# Nanobody variants against a bacterial SET domain-containing protein

The target was a SET domain-containing protein from bacteria.

Target sequence: MAKKQHSKLGSRVYKAASTIHGVGLFAKQAISEGEYIGTYEGPKAKRDGTYVLWVFEEGKEPVGRSGRNLLRYLNHQDEGNAEFDGFDLYALRDIEPDEEITFDYGGWEEE

Starting nanobody, numbered sequentially like the target: QVQLVESGGALVQPGGSLRLSCAASGFTISDYTMRWYRQAPGKEREWVAGIILVYDFISYEDSVKGRFTISRDDARNTVYLQMNSLKPEDTAVYYCAKSYMHDMNDTALYWGQGTQVTVSS

The two are predicted to dock like this:
Amino acid sequence: MAKKQHSKLGSRVYKAASTIHGVGLFAKQAISEGEYIGTYEGPKAKRDGTYVLWVFEEGKEPVGRSGRNLLRYLNHQDEGNAEFDGFDLYALRDIEPDEEITFDYGGWEEE
Amino acid sequence: QVQLVESGGALVQPGGSLRLSCAASGFTISDYTMRWYRQAPGKEREWVAGIILVYDFISYEDSVKGRFTISRDDARNTVYLQMNSLKPEDTAVYYCAKSYMHDMNDTALYWGQGTQVTVSS
């Protein structure tokens, strides 16, 4: 039951031309502050490269995923409206329909 | 202002070695990811190697793994690319780039001017 929600990413977001950069990711409907948006899905990466999201755990080897789902189109903003917790994306504030979803590519530090 | 200056490119025989340098100014390399790219005539620029300096995490494109080594000298604010067992296929202009730790768009923040490496008899 709960697992089916992970496969609904395309019902909540879409890709389109971005005013920030190239193609971006946009909300189809309102997303509330703190709401889970989706999981960065893809094969485990063995090396750095385009579309690789890295998760660094204290005292462990980094884990990377080569993004294959719509989250690979997320653009950067210094004050993005979403953030990753591991591979899971959450809204930092309310996001309006057709608003671009962004995160800080270099902003998740050690907290 | 941010500046990246690549150097060390030369003409070399197959099987030879070169060391490229990327001297950075206007920022501290240890706070960022530094990457090497290359572009052969008529081809798209391709990623070669990268280092996420905060974690000392290094990775390579498959065709150069075992032959190329990326390294850093924080005191000189410089990254290097040691290239061994060079092949004609490695002929390209090599570029150094300053990047975010996560780069979903393959977008470097800043690029250097490039240094030409030619592997030919």

All structures here were modelled, and every binding outcome was a prediction drawn from them rather than a measurement.

## 1. Positions 102 and 105

The first candidate had arginine in place of His102 and aspartate in place of Asn105, both in the nanobody's CDR3. His102 lay against the target's Leu53, Trp54 and Tyr105, while Asn105 hydrogen-bonded to the target's Asn75 and Tyr105. With these changes in place, predicted binding was weaker than for the starting design, which remained the incumbent. No reliable pose emerged to show whether either new charge was responsible.

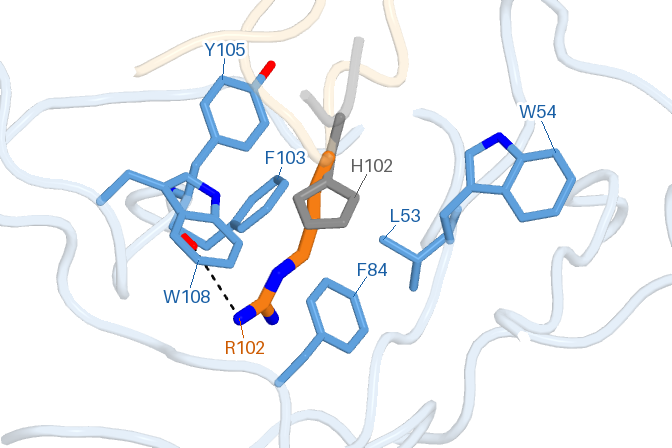
Arginine (orange) in place of His102 (gray), with target residues in blue, including Leu53, Trp54 and Tyr105. These views use one predicted model apiece and draw its polar contacts as dashes; the text follows the consensus of the predictions, so the two can differ.

## 2. Position 104

Next came isoleucine in place of Met104, which sat among the target's Tyr40, Tyr51, Leu53, Phe103 and Tyr105. Under this change, predicted binding was better, and the candidate became the incumbent. Ile104 kept those neighbours, reached the target's Arg72 and made a backbone hydrogen bond with its Tyr51. The stiffer, branched side chain may have steadied the loop in this setting.

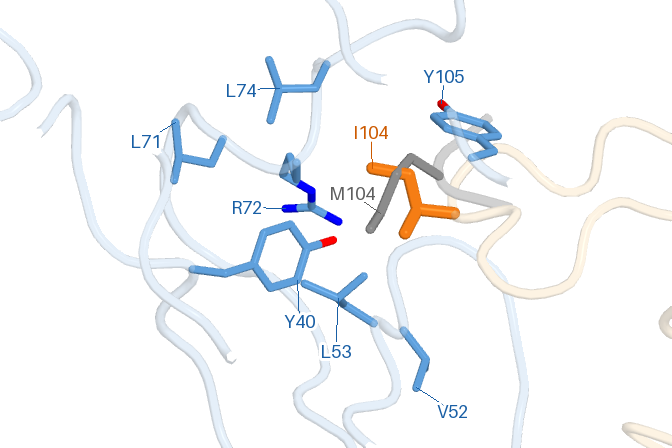
Isoleucine in place of Met104, with the target's Tyr40, Leu53, Arg72 and Tyr105.

## 3. Position 102

This candidate carried tyrosine in place of His102, which touched the target's Leu53, Phe56 and Tyr105 and hydrogen-bonded to the backbone of its Trp54. In terms of predicted binding, the change was neither a gain nor a loss, and it was not kept. Tyrosine gave up the Trp54 bond but reached the target's Gly106 and Gly107, plausibly an even trade.

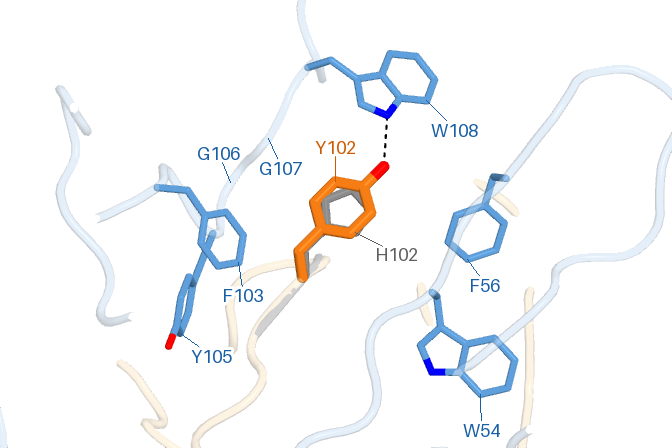
Tyrosine in place of His102, with the target's Phe56, Tyr105, Gly106 and Gly107.

## 4. Positions 102 and 105

Isoleucine in place of His102 was paired with methionine in place of Asn105. Both old side chains made hydrogen bonds to the target, the histidine to Trp54 and the asparagine to Leu74, Asn75 and Tyr105. With the pair in place, modelled binding was stronger than for the incumbent, and both were carried forward.

Ile102 rested on the target's Phe56 and retained a backbone bond with its Tyr105, while Met105 lay against the target's Tyr51, Tyr73 and Tyr105. Covering aromatic surface may have outweighed the lost polar bonds, though the changes could not be judged separately.

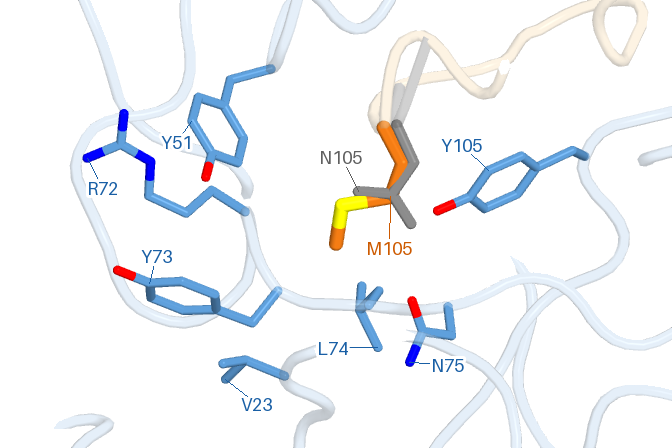
Methionine in place of Asn105, with the target's Tyr51, Tyr73, Asn75 and Tyr105.

## 5. Positions 31 and 102

Here glycine stood in place of Asp31, a CDR1 residue without a lasting target contact, and tyrosine in place of Ile102, which touched the target's Phe56. Under these changes, computed binding was worse, and the incumbent stayed. Gly31 formed a backbone bond with the target's Trp108, and Tyr102 met the target's Leu53, Phe103 and Tyr105 instead of Phe56. These contacts did not readily explain the decline.

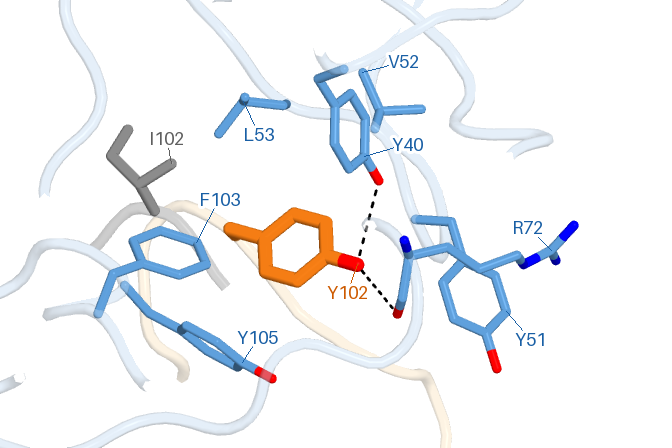
Tyrosine in place of Ile102, with the target's Leu53, Phe103 and Tyr105.

## 6. Positions 31, 102 and 104

Glycine in place of Asp31 and tyrosine in place of Ile102 returned, joined by alanine in place of Ile104. Ile104 had nestled among the target's Tyr51, Leu53, Leu74, Phe103 and Tyr105. In predicted binding, the combination was a large step backward, and it was dropped. The nanobody could not be placed with confidence. Since only the alanine distinguished it from candidate 5, a lone methyl group was probably too little to support the loop here.

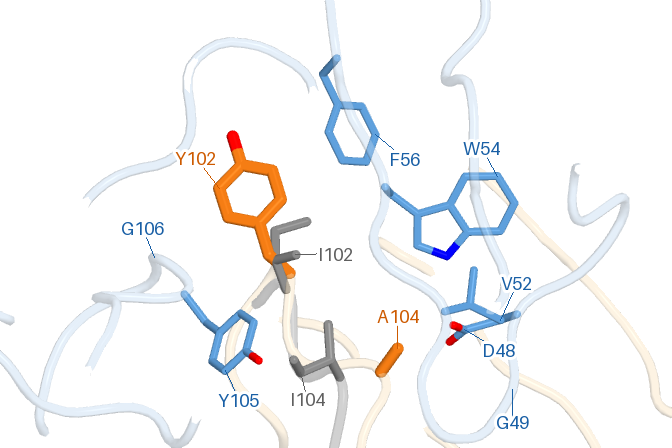
Alanine in place of Ile104 and tyrosine in place of Ile102, with the target's Val52, Trp54, Phe56 and Tyr105.

## 7. Positions 52, 57 and 104

This candidate combined methionine in place of Ile52, isoleucine in place of Phe57 and glutamine in place of Ile104. The first two, in CDR2, covered the target's Trp54 and Phe56, while Ile104 occupied the hydrophobic patch around the target's Leu53. With all three in place, predicted binding was far weaker, and none was kept. There was no dependable pose, but losing an aromatic ring and bringing an amide to a greasy surface were both plausible costs.

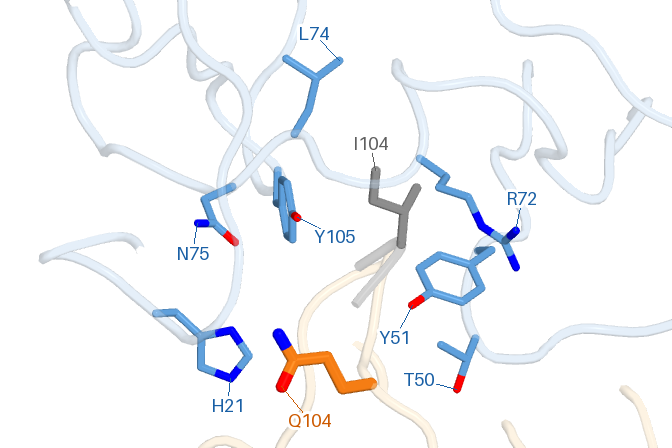
Glutamine in place of Ile104, laid onto the earlier pose beside the target's Tyr51, Leu74 and Tyr105.

## 8. Positions 31, 102 and 104

The changes were glycine in place of Asp31, leucine in place of Ile102 and threonine in place of Ile104. Asp31 had no steady partner, Ile102 touched the target's Phe56, and Ile104 covered the patch that included the target's Tyr51 and Phe103. Under these changes, modelled binding was better, and all three passed into the incumbent.

The nanobody settled in a different position. Leu102 now lay against the target's Tyr51, Phe103 and Tyr105, Thr104 kept only Tyr51 and Tyr105, and Gly31 grazed the target's Gly107 and Trp108. Position 102 seemed to have taken over part of the hydrophobic role of 104, although no single change could be credited.

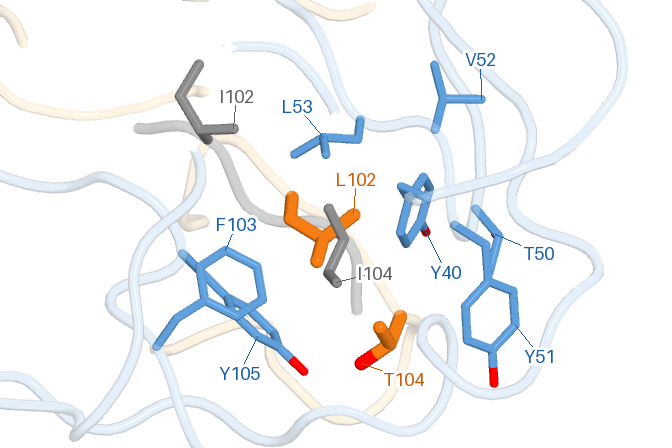
Threonine in place of Ile104 and leucine in place of Ile102, with the earlier binder laid onto the candidate's pose beside the target's Tyr51, Phe103 and Tyr105.

## 9. Positions 57 and 106

Methionine in place of Phe57 came with leucine in place of Asp106. Phe57 contacted the target's Trp54, Phe56 and Pro62, and Asp106 hydrogen-bonded to the target's His21. For predicted binding, this was a major setback, and the incumbent stood. No convincing pose was found. The loss of the flat ring, of the hydrogen bond or of both could have been the cause.

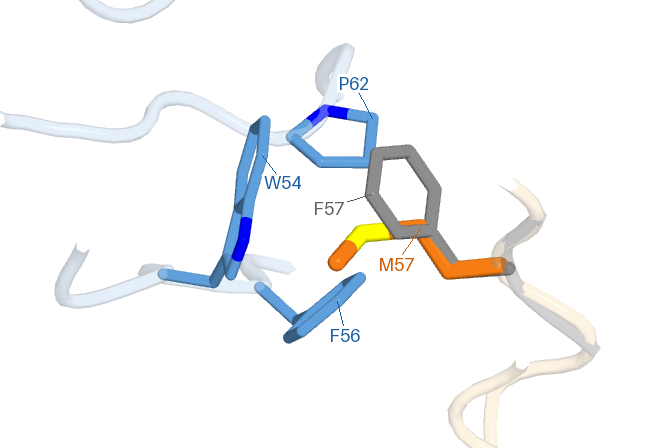
Methionine in place of Phe57, laid onto the earlier pose beside the target's Trp54, Phe56 and Pro62.

## 10. Position 102

The only change was tyrosine in place of Leu102, which sat against the target's Tyr51, Phe103 and Tyr105. With tyrosine in place, computed binding was far weaker than for the incumbent, so leucine stayed. The pose was too uncertain to interpret. Because tyrosine had been tolerated in candidate 3, the difficulty probably depended on the surrounding sequence.

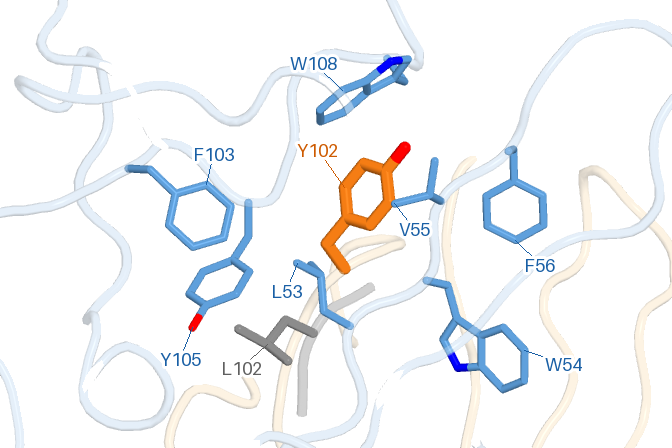
Tyrosine in place of Leu102, with the target's Leu53, Trp54, Phe103 and Tyr105.

## 11. Position 59

This candidate had arginine in place of Ser59, a CDR2 residue that touched the target's Arg47 and hydrogen-bonded to the backbone of its Asp48. Under this change, predicted binding was much worse, and serine was retained. Modelling gave no trustworthy arrangement, but a long, positive side chain would likely have been crowded here and repelled by the target's Arg47.

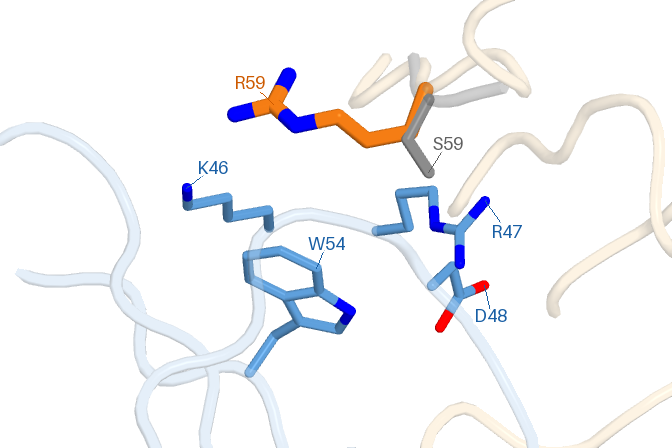
Arginine in place of Ser59, with the target's Lys46, Arg47 and Asp48.

## 12. Positions 104, 106 and 107

CDR3 received phenylalanine in place of Thr104, proline in place of Asp106 and glycine in place of Thr107. Both threonines touched the target's Tyr105, and Asp106 bonded to its His21. In terms of modelled binding, the set was a long step backward and was discarded.

The pose moved, and Phe104 spread across the target's Tyr40, Tyr51, Leu53, Phe103 and Tyr105. Pro106 met the target's Thr50, Gly107 had no steady partner, and the nanobody's Tyr100 lost its hydrogen bond to the target's His76. Proline and glycine may have reshaped the loop at a cost the added packing could not repay.

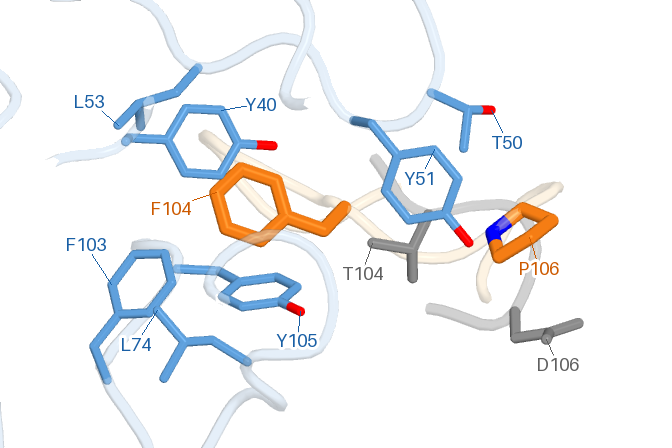
Phenylalanine in place of Thr104 and proline in place of Asp106, with the target's Tyr40, Thr50, Tyr51 and Phe103.

## 13. Positions 57, 100 and 102

Next were valine in place of Phe57, asparagine in place of Tyr100 and tryptophan in place of Leu102. On the target, Phe57 covered Trp54, Phe56 and Pro62, Tyr100 bonded to His76, and Leu102 reached Tyr51, Phe103 and Tyr105. With these changes in place, binding was predicted to be far weaker, and the incumbent held. No pose was credible enough to apportion the loss between the two removed rings and the bulky indole.

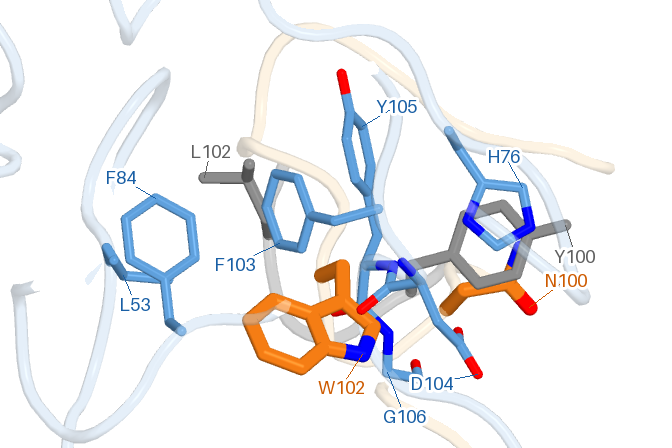
Tryptophan in place of Leu102 and asparagine in place of Tyr100, laid onto the earlier pose beside the target's His76, Phe103 and Tyr105.

## 14. Positions 32 and 102

Asparagine in place of Tyr32 accompanied tyrosine in place of Leu102. Tyr32, in CDR1, lay on the target's Gly107 and Trp108, while Leu102 sat by the target's Phe103. Under this pair, computed binding was much worse, and neither was kept. The complex had no well-defined pose. Tyr102 alone had caused a large drop on this incumbent, so the effect of Asn32 remained unclear.

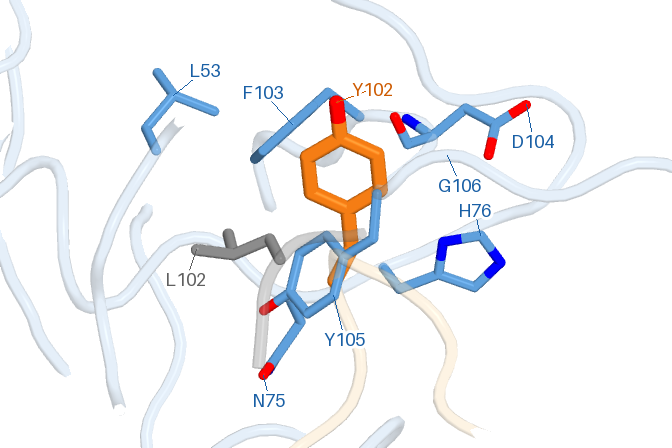
Tyrosine in place of Leu102, laid onto the earlier pose beside the target's Leu53, Phe103 and Tyr105.

## 15. Positions 52, 102 and 105

This candidate had methionine in place of Ile52, tyrosine in place of Leu102 and asparagine in place of Met105. On the target, Ile52 touched Trp54 and Phe56, Leu102 touched Tyr51, Phe103 and Tyr105, and Met105 touched only Thr50. In terms of predicted binding, the combination was a large improvement, and it became the incumbent.

Tyr102 kept the leucine's contacts, extended to the target's Val52 and Leu53, and hydrogen-bonded to its Tyr40. Met52 had the same partners as the isoleucine, and Asn105 only brushed the target's His21 and Thr50. A ring that filled the hydrophobic patch and found a polar partner was an appealing explanation. Yet tyrosine alone had fared badly in candidate 10, so it apparently needed Met52, Asn105 or both to settle this way.

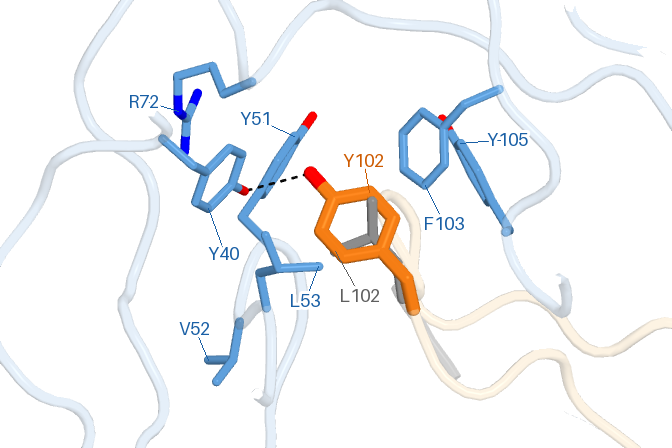
Tyrosine in place of Leu102, with the target's Tyr40, Tyr51, Leu53, Phe103 and Tyr105.

## 16. Positions 35 and 102

Asparagine in place of Arg35 was combined with tryptophan in place of Tyr102. Arg35, in CDR1, formed a salt bridge with the target's Asp48, and Tyr102 bonded to the target's Tyr40. With both in place, modelled binding was far weaker, and the incumbent was unchanged. No reliable pose resulted. Asparagine could not form a salt bridge and tryptophan lacked the hydroxyl, so either might have contributed.

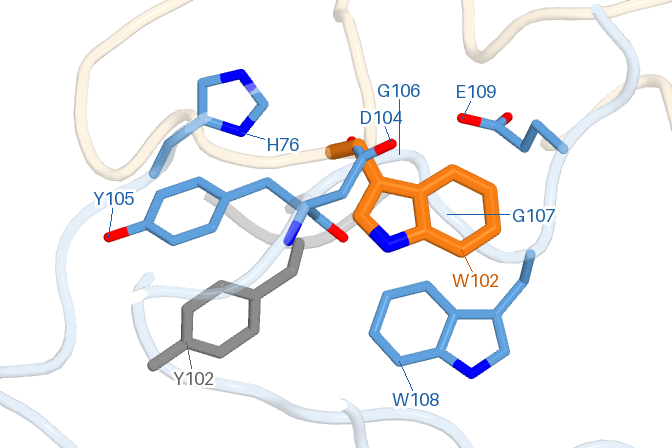
Tryptophan in place of Tyr102, laid onto the earlier pose beside the target's His76, Tyr105 and Trp108.

## 17. Position 32

The single change was arginine in place of Tyr32, which now hydrogen-bonded to the backbone of the target's Glu111. Under this change, predicted binding was far worse, and tyrosine stayed. Arg32 lay against Glu111 and formed a salt bridge with it, so the contacts did not explain the loss. A charge pair at the probably mobile end of the target chain may have been worth little.

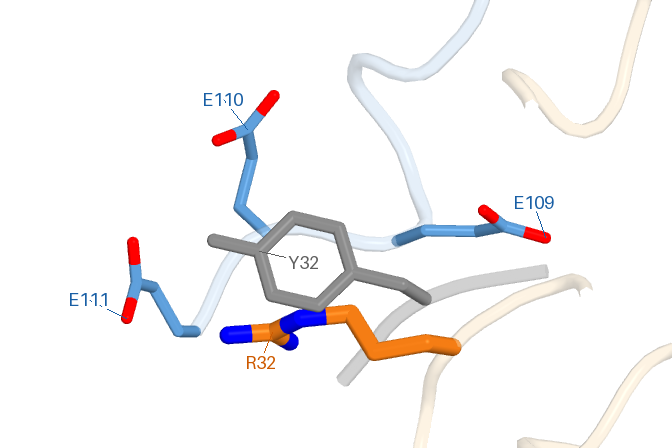
Arginine in place of Tyr32, with the target's Glu109, Glu110 and Glu111.

## 18. Positions 35 and 57

Histidine in place of Arg35 came with tyrosine in place of Phe57. Arg35 paired with the target's Asp48, and Phe57 rested on its Trp54, Phe56 and Pro62. For computed binding, this was a large step backward, and neither change was kept. The pose was unresolved. A shorter, mostly neutral histidine would be expected to lose the salt bridge, though the added hydroxyl at 57 could also have mattered.

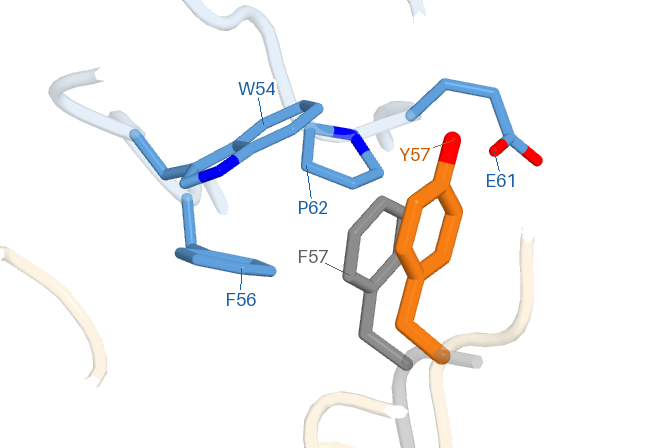
Tyrosine in place of Phe57, with the target's Trp54, Phe56, Glu61 and Pro62.

## The resulting design and what the predictions favored

Candidate 15 was the best overall, with far better predicted binding than the start. It had glycine in place of Asp31, methionine in place of Ile52, tyrosine in place of His102 and threonine in place of Met104, and position 105 had returned to asparagine.

Final sequence: QVQLVESGGALVQPGGSLRLSCAASGFTISGYTMRWYRQAPGKEREWVAGIMLVYDFISYEDSVKGRFTISRDDARNTVYLQMNSLKPEDTAVYYCAKSYMYDTNDTALYWGQGTQVTVSS

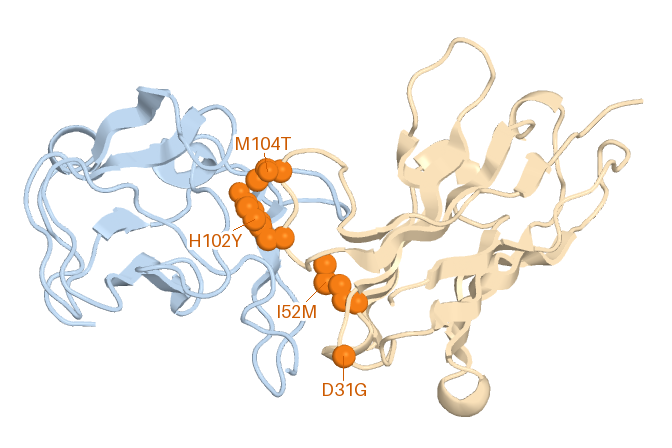
The final complex, with the target pale blue, the nanobody pale orange and the side chains that differ from the start as orange spheres.

The predictions favored a CDR3 that covered the target's hydrophobic patch of Tyr40, Tyr51, Leu53, Phe103 and Tyr105 while pairing with the backbone of its Tyr51 and Tyr105. The best arrangement put tyrosine at nanobody position 102 and the smaller threonine at 104, with Tyr100 bonded to the target's His76. Tyr102 was favored only in the company of Met52 and Asn105, so these positions were best judged together.

Outside CDR3, the models favored hydrophobic side chains over the target's Trp54 and Phe56, with methionine or isoleucine at 52 and phenylalanine at 57. They also favored arginine at 35 opposite the target's Asp48, a small polar serine at 59 beside it, and tyrosine at 32 against the target's tail.

The clearest things to avoid were arginine at 32 or 59, each sharply disfavored on its own. Alanine at 104 also looked costly. Every candidate that replaced Arg35, Phe57, Tyr100 or Asp106, or put tryptophan at 102, was predicted to bind far worse, although those changes always came with others.